# Antibody mutations at the ApaG surface

The binder, an antibody Fv, covers a stretch of β-strands on Protein ApaG, along with neighboring loops and the edge of a helix. This surface mixes valines, prolines and glycines with charged side chains.

Target: MVKTHEIARYECETRGVAVRVTPEFLDDQSDPDRQLYMWAYTIEIENRGDETVQLVSRYWLVTDGTGKIETVRGPGVVGEQPVLEPGQRYSYTSGSPLKTPSGFMRGSFEMSLASGSRFDAVIPAFSLDSPYDRTSVH

Starting Fv: VH: EVQLVQSGAEVKKPGSSVKVSCKASGGTIKIYAISWVRQAPGQGLEWMGVIYPLAGKTNYAQKFQGRVTITADESTSTAYMELSSLRSEDTAVYYCARAKMYGSPLQYWGQGTLVTVSS VL: NFMLTQPHSVSESPGKTVTISCTRSSGSISGYYVQWYQQRPGSAPTTVIYEDNERPSGVPDRFSGSIDSSSNSASLTISGLKTEDEADYYCQSDPEDSTSRVFGGGTKLTVL

Folding the sequences together gives this model.
């Protein structure tokens, strides 16, 4: 059996574009007494395909521990619209606050080809876990 | 609630620099976008730039490129804006504002810092 | 680079309805969220509409936002005008390349 760190990764590939997510609970930035729970998530995007792509926009669905869904749309990521030639990678870290000690996120990146054709690269669903979730205390 | 508390008013001479602070009270800046917006007397709002502390990235409006520096100290939950080579046209109230991310509303605003540039 | 154009001023009587326009010079207004901010004299701006038509908690439902793709504009509508609505109002949206944030020139609302 492969070591356990392989199991902890969230990854999807769409038309050669791999999207990997590593979430991390930010205990030092959270305050459960104020219902403030914070995560960082590191996104790695790799172009494994044969064509250059550009990340144009992002779409997120953020579900909190009560099942409430918020959507987030916008151009680029962290103020950038990276261009990825075949084999190139791009990584960024961003954050998500919730009012609940758990939730999950999923979404897509809108990618553009040199032709102007666009497609959505899937962002795999990932959980936002914390030590303060009563249902996750095992 | 989060409050953004800015440093006090400043009077500066042309050619000098100013550094305005913006401290988040009751919250954090690390995972948020912190923008700086100025307003000259009797004029509209003008976006100057943004920092994403967690990502370690900044963007500046073209008008201020080369004169403005935005930084953050996550341990003190404080953002800073430094504007160099001051001139009389830089006389304005300078605001910091926090958003969840790029494209989100500037939800929390500091009280503003008046910077007066006069000889 | 684009501009957001607002009327310089509008005025209307208490109890009436006013609409403040915000026209985008290039790129589609419907492609990027529009925010609206209220600023009273001597105060910092506050958000009254975000994401085109959403109200923050504590903003009365007489404030509403809309998008008109055919005129490439956004609108802030305030019904049942009250004297406390007298303020400057700014729209804000983003460029396609995500490099900045753009404010409209502002509209002074007078309630007579």
């Amino acid at each position: 059996m492969v070591k356990t760190h392989e199991i902890a990764r969230y990854e999807c590939e769409t038309r050669g574009v791999a999207v990997r997510v590593t979430p991390e609970f930010l205990d030092d930035q959270s305050d459960p007494d104020r219902q403030l729970y914070m995560w960082a998530y590191t996104i790695e995007i790799e172009n494994r395909g044969d064509e250059t792509v550009q990340l144009v926009s992002r779409y997120w669905l953020v579900t909190d521990g009560t099942g409430k869904i918020e959507t987030v749309r916008g151009p680029g990521v962290v103020g950038e619209q990276p261009v990825l030639e075949p084999g190139q990678r791009y990584s960024y870290t961003s954050g998500s606050p919730l009012k609940t000690p758990s939730g999950f996120m999923r979404g897509s990146f809108e990618m553009s080809l040199a032709s102007g054709s666009r497609f959505d690269a899937v962002i795999p669903a990932f959980s936002l876990d914390s030590p303060y979730d009563r249902t996750s205390v095992h | 609630e989060v409050q953004l508390v800015q440093s006090g008013a400043e009077v500066k001479k042309p050619g000098s620099s100013v550094k305005v602070s913006c401290k988040a009270s009751g919250g954090t800046i690390k995972i948020y976008a912190i923008s700086w917006v100025r307003q000259a007397p009797g004029q509209g709002l003008e976006w100057m730039g943004v920092i994403y502390p967690l990502a370690g990235k900044t963007n500046y409006a073209q008008k201020f490129q080369g004169r403005v520096t935005i930084t953050a100290d996550e341990s003190t939950s404080t953002a800073y804006m430094e504007l160099s080579s001051l001139r009389s046209e830089d006389t304005a109230v300078y605001y910091c504002a926090r958003a969840k991310m790029y494209g989100s509303p500037l939800q929390y605003w500091g009280q503003g810092t008046l910077v007066t540039v006069s000889s | 680079n684009f501009m957001l154009t607002q009327p310089h001023s509008v005025s209307e009587s208490p109890g009436k309805t006013v609409t403040i326009s915000c026209t985008r010079s290039s790129g589609s207004i419907s492609g990027y969220y529009v925010q609206w901010y209220q600023q009273r004299p001597g105060s910092a701006p506050t958000t009254v509409i975000y994401e085109d038509n959403e109200r923050p908690s504590g903003v009365p439902d007489r404030f509403s936002g809309s998008i008109d793709s055919s005129s490439n504009s956004a609108s802030l509508t305030i019904s049942g005008l009250k004297t406390e609505d007298e303020a400057d109002y700014y729209c804000q949206s983003d460029p396609e390349d995500s490099t900045s944030r753009v404010f409209g020139g502002g509209t002074k609302l007078t309630v007579l």

Structures and binding outcomes here are all computed, not measured. Numbering runs sequentially along each chain, and each mutant is compared with the parent sequence, the best design so far.

## Heavy I31F and light Y32E

How should this mutant rank against the parent sequence?

Prediction: Far below it. Heavy Ile31 lies against target Met38, Gly95 and Pro97, and light Tyr32 against target Pro75. The mutant cannot be placed reliably; extra bulk or a charge beside proline may be responsible.

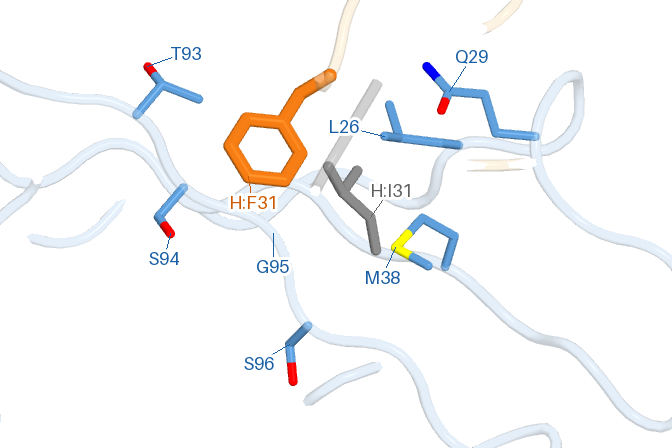
Heavy I31F near target Met38 and Gly95, with the old side chain gray, the new orange and target residues blue. Here and below, any dashes link polar atoms that lie close in one sampled model; a bond that most other predictions lack is treated as absent in the text.

## Heavy Y52L and L54W

Which way does predicted affinity move with this pair?

Prediction: Sharply downward. Heavy Tyr52 meets target Val78, while heavy Leu54 fits against target Ala40, Thr93 and Ser94. No dependable pose emerges, perhaps because leucine covers less than tyrosine or tryptophan needs too much room.

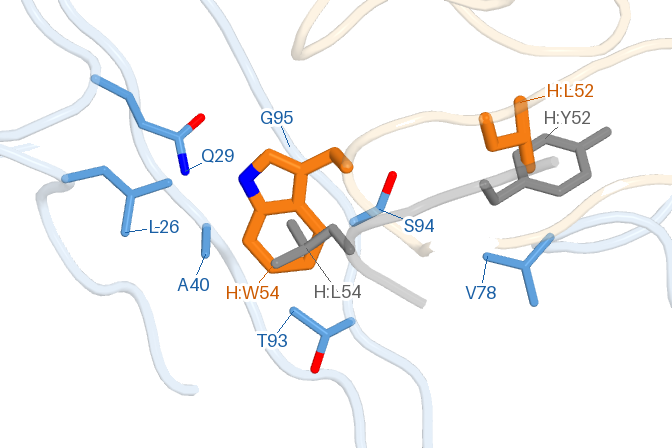
Heavy Y52L and L54W near target Ala40, Val78 and Thr93.

## Light S30G and E54K

What is their effect on modelled binding?

Prediction: Positive, and both are carried forward. Neither position touches the target steadily before or after, so the contacts do not explain the gain.

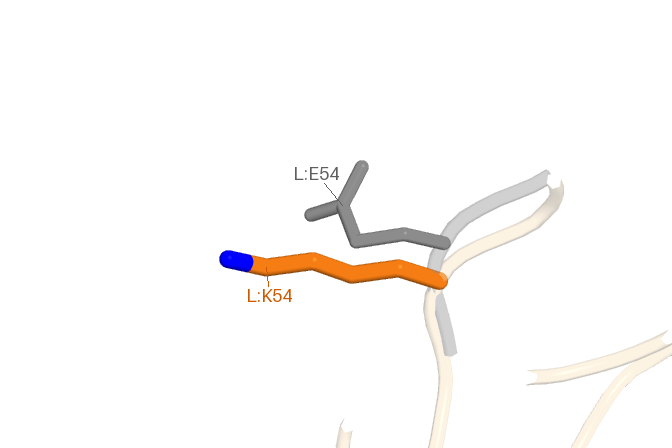
Light E54K, with no target residue close enough to draw.

## Heavy K57Y and light D97Y

Do these mutations reduce expected binding?

Prediction: Yes, greatly. Heavy Lys57 contacts target Val78 and forms a salt bridge with target Glu80, while light Asp97 only grazes the target. The mutant's placement is uncertain, but tyrosine cannot supply that bridge.

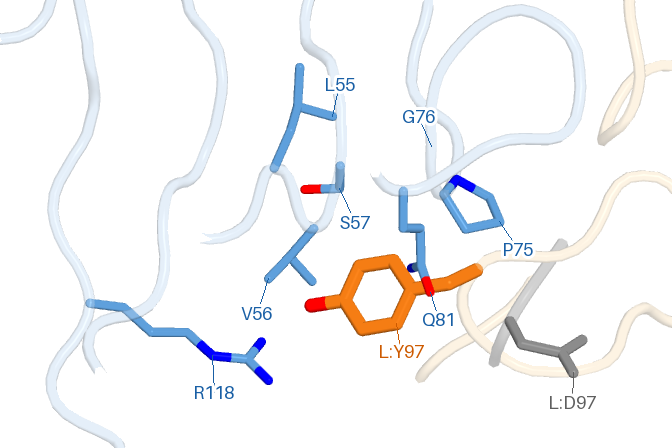
Light D97Y, overlaid on the parent's pose, near target Val56 and Gln81.

## Heavy Y52N and K57I

Where does this mutant rank against the parent sequence?

Prediction: Far below it. Heavy Tyr52 and Lys57 together hold the target loop from Val78 to Glu80. No reliable complex results, plausibly because an aromatic ring and a complementary charge are both gone.

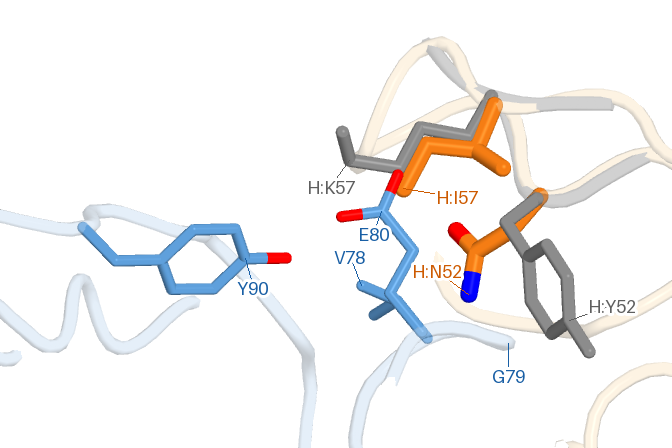
Heavy Y52N and K57I, overlaid on the parent's pose, near target Val78 and Glu80.

## Heavy I31V and K100E

In which direction does computed affinity move?

Prediction: Strongly upward, and this becomes the parent sequence. Heavy Val31 keeps target Met38 and trades the Gly95 to Pro97 stretch for Gln29. Heavy position 100 gives up its salt bridge with target Glu70 and rests on target Pro97.

Heavy Met101 gains target Ser94, and heavy Tyr102 gains target Ser96 and Pro97, although heavy Tyr32, heavy Leu54 and light Ser98 lose some packing. The heavy CDR-H3 loop may settle better against this strand, but neither mutation can be credited alone.

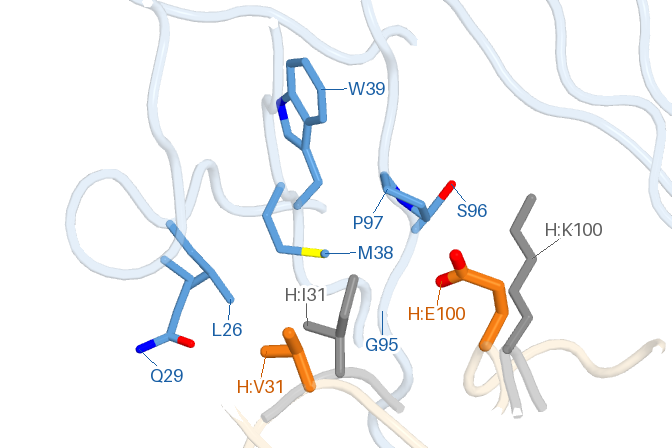
Heavy I31V and K100E near target Gln29, Met38 and Pro97.

## Light Y32H and T99S

What effect does this pair have on predicted binding?

Prediction: Strongly negative. Light Tyr32 covers target Ser57, Gly74 and Pro75, whereas histidine keeps only Pro75. Light Thr99 packs along the adjoining target loop and hydrogen-bonds to its Gly79 backbone, which serine merely brushes. Heavy Tyr102 also loses its backbone hydrogen bond to target Arg58. Even modest trimming appears costly here.

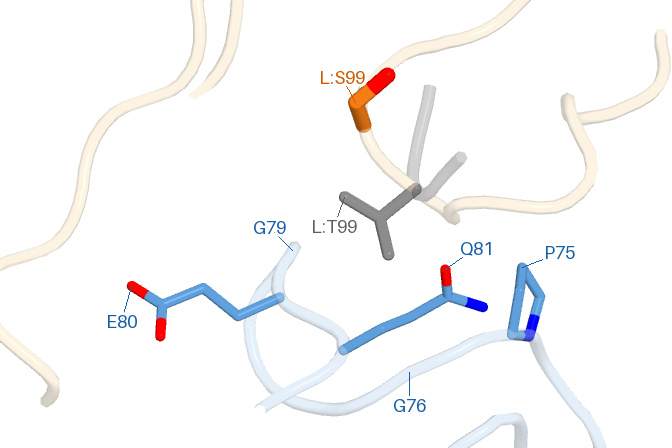
Light T99S near target Pro75 and Gly79.

## Heavy Y32M and light S98F

Do these changes weaken modelled binding?

Prediction: Yes, severely. Heavy Tyr32 leans on target Met38, and light Ser98 skims target Pro75 and Gln81. Without a trustworthy pose, lost ring packing and crowding by phenylalanine both remain possible causes.

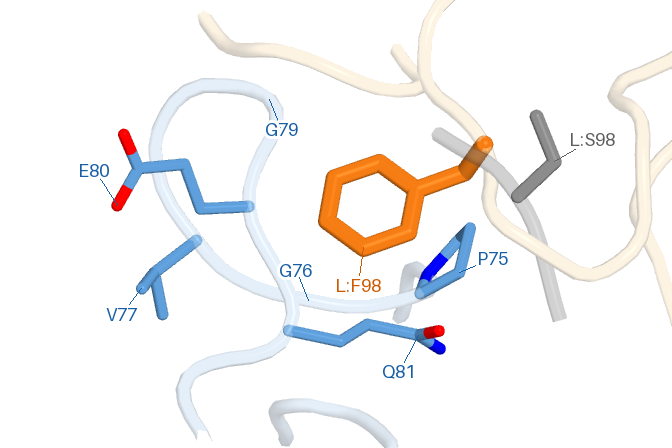
Light S98F near target Pro75 and Gln81.

## Light Y32E and E96I

How does this mutant rank beside the parent sequence?

Prediction: Below it. Light Glu32 loses the tyrosine's packing entirely. Light Ile96 retains a backbone hydrogen bond to target Gln81 but exchanges a salt bridge with target Arg118 for contact with target Val56, apparently too little compensation.

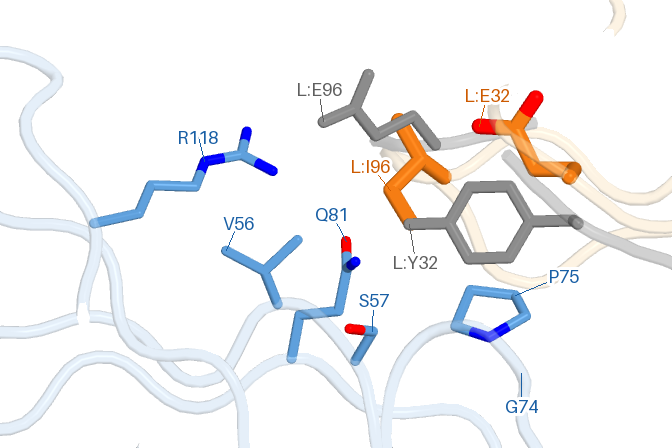
Light Y32E and E96I near target Val56, Pro75 and Arg118.

## Light Y32R and S98N

Which way does expected affinity shift?

Prediction: Steeply downward. Arginine replaces the ring lying over target Gly74 and Pro75, and asparagine enlarges a marginal serine. The new contacts are unresolved, but every mutant replacing light Tyr32 fares worse, suggesting that this patch suits tyrosine.

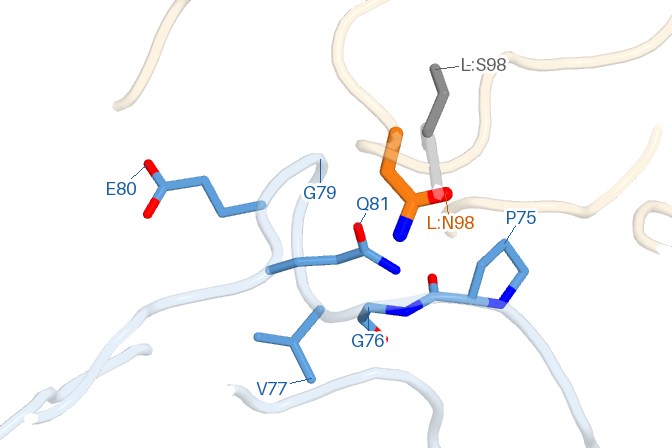
Light S98N near target Pro75 and Gln81.

## Heavy Y52D and M101K

What is the effect on computed binding?

Prediction: Very negative. Heavy Tyr52 covers target Val78 and Gly79, and heavy Met101 meets target Ser94. The mutant has no convincing placement, possibly because burying charges against uncharged residues is costly.

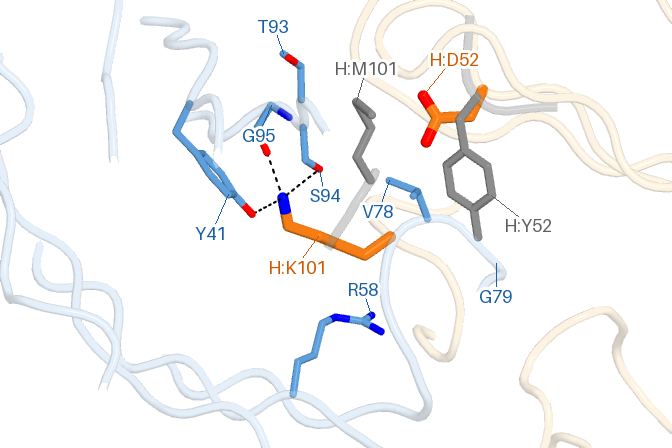
Heavy Y52D and M101K near target Val78 and Ser94.

## Heavy N59D and G103R

Does this pair reduce predicted binding?

Prediction: No, it increases it, and both mutations join the parent sequence. Heavy position 59 only grazes target Gly79, before and after. Heavy Gly103 scarcely reaches target Arg58, whereas arginine forms a salt bridge with target Glu70 and lies against target Val72.

Heavy Tyr102 gains target Trp60 and Val62 while leaving Pro97, and light Thr99 loses some packing. The new bridge is a plausible source of the gain, though it is not tested alone.

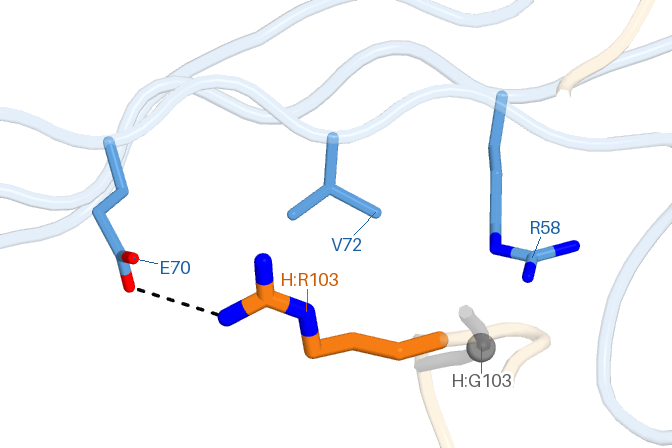
Heavy G103R near target Arg58, Glu70 and Val72.

## Heavy R103D and light D52N

Where should this mutant stand relative to the parent sequence?

Prediction: Far below it. Heavy Asp103 loses target Glu70 and Val72, and light Asn52 loses the aspartate's salt bridge with target Arg73. Breaking these charge pairs probably explains much of the drop.

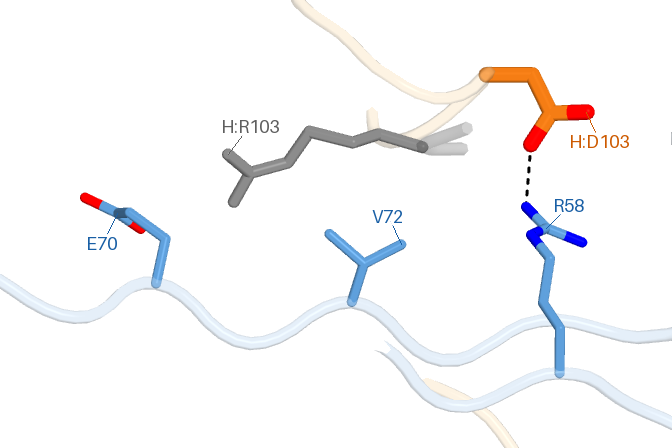
Heavy R103D near target Arg58, Glu70 and Val72.

## Heavy V31I and D59E

In which direction do these mutations move modelled affinity?

Prediction: Sharply downward. Heavy Val31 sits against target Gln29 and Met38, and heavy Asp59 near target Gly79. Each grows by one carbon, and the pose becomes uncertain. The starting design accommodates heavy Ile31, so the cause is unclear.

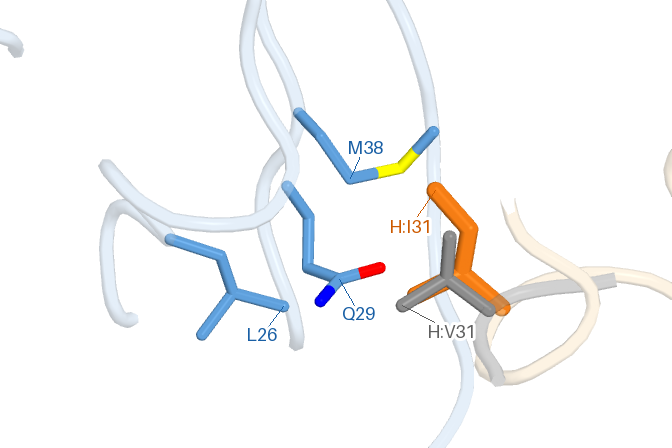
Heavy V31I, overlaid on the parent's pose, near target Gln29 and Met38.

## Heavy K57D and light Y33F

What is this pair's effect on expected binding?

Prediction: Strongly negative. Heavy Lys57 pairs with target Glu80, while light Tyr33 hydrogen-bonds to the target Thr71 backbone and contacts Val72 and Arg73. No firm pose emerges; aspartate may repel Glu80, and phenylalanine lacks the hydroxyl.

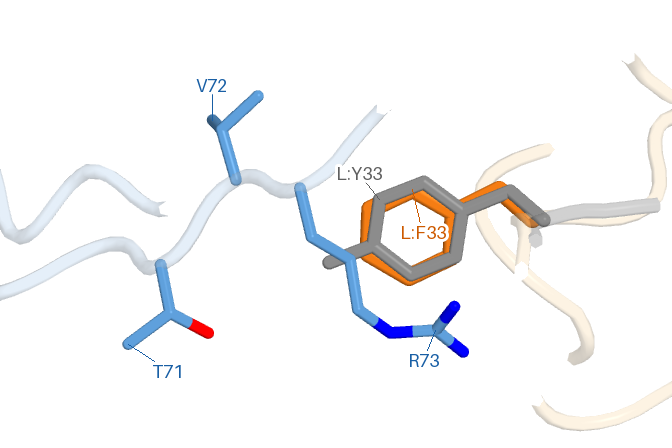
Light Y33F, overlaid on the parent's pose, near target Thr71 and Arg73.

## Heavy V31D and light D94M

Does computed binding fall with these changes?

Prediction: Yes, by a wide margin. Heavy Val31 touches target Gln29 and Met38, and light Asp94 touches target Pro75. The mutant's arrangement is unresolved; a charge beside Met38 or a longer side chain beside Pro75 could interfere.

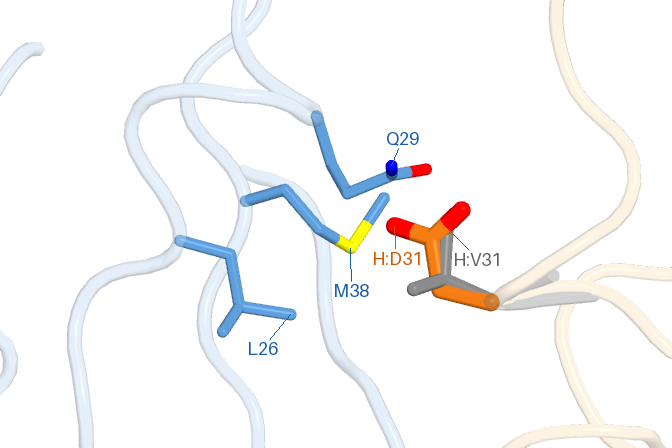
Heavy V31D, overlaid on the parent's pose, near target Gln29 and Met38.

## Heavy T28S and E100Y

How should this mutant be ranked against the parent sequence?

Prediction: Far below it. Heavy Thr28 hydrogen-bonds to target Gln29, and heavy Glu100 rests on target Pro97. Serine keeps a hydroxyl, making tyrosine's bulk a suspect, but there is no reliable pose to check.

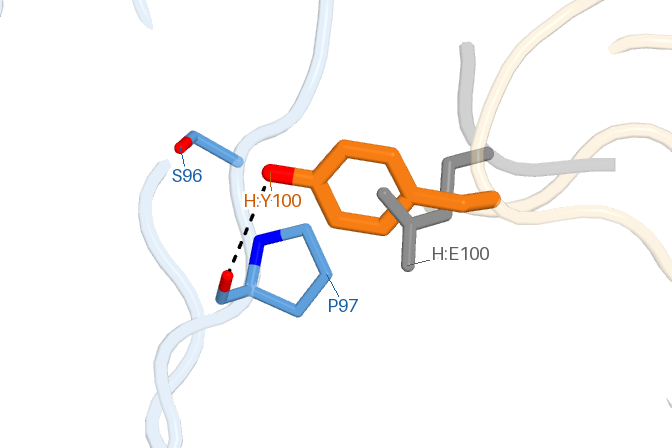
Heavy E100Y near target Ser96 and Pro97.

## The resulting design

The best design carries heavy I31V, N59D, K100E and G103R with light S30G and E54K. It is predicted to bind far better than the start, with a confidently modelled interface.

Final Fv: VH: EVQLVQSGAEVKKPGSSVKVSCKASGGTIKVYAISWVRQAPGQGLEWMGVIYPLAGKTDYAQKFQGRVTITADESTSTAYMELSSLRSEDTAVYYCARAEMYRSPLQYWGQGTLVTVSS VL: NFMLTQPHSVSESPGKTVTISCTRSSGSIGGYYVQWYQQRPGSAPTTVIYEDNKRPSGVPDRFSGSIDSSSNSASLTISGLKTEDEADYYCQSDPEDSTSRVFGGGTKLTVL

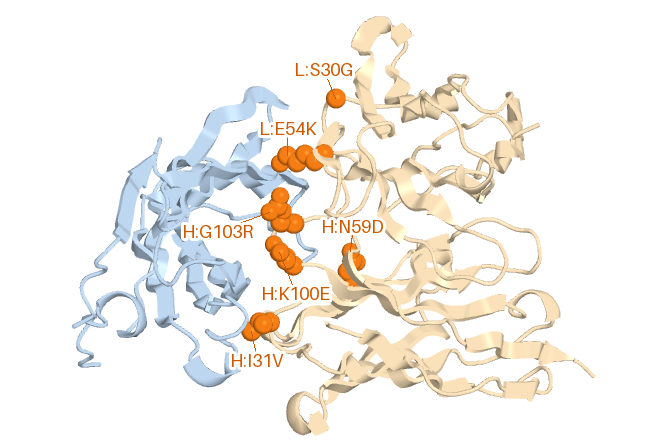
The final complex, with the target pale blue, the binder pale orange and side chains differing from the start as orange spheres.

## What ApaG wants from a binder

The predictions favor complementary charges: heavy Lys57 against target Glu80, heavy Arg103 against target Glu70, and light Asp52 against target Arg73.

They also favor tyrosines for packing. Heavy Tyr52 covers target Val78, heavy Tyr102 meets target Trp60, Val62 and Val72, and light Tyr32 lies over target Gly74 and Pro75. Light Tyr33 and Thr99 offer hydroxyls where the target's backbone is available for hydrogen bonding. Near target Met38 and Pro97, the preferred combination is compact heavy Val31 with heavy Glu100.

The predictions argue against reversing the paired charges, replacing packing tyrosines with smaller or charged residues, and adding large rings at heavy positions 31, 54 and 100 or light positions 97 and 98. Because every mutant changes a pair of residues, each single-position preference remains an inference.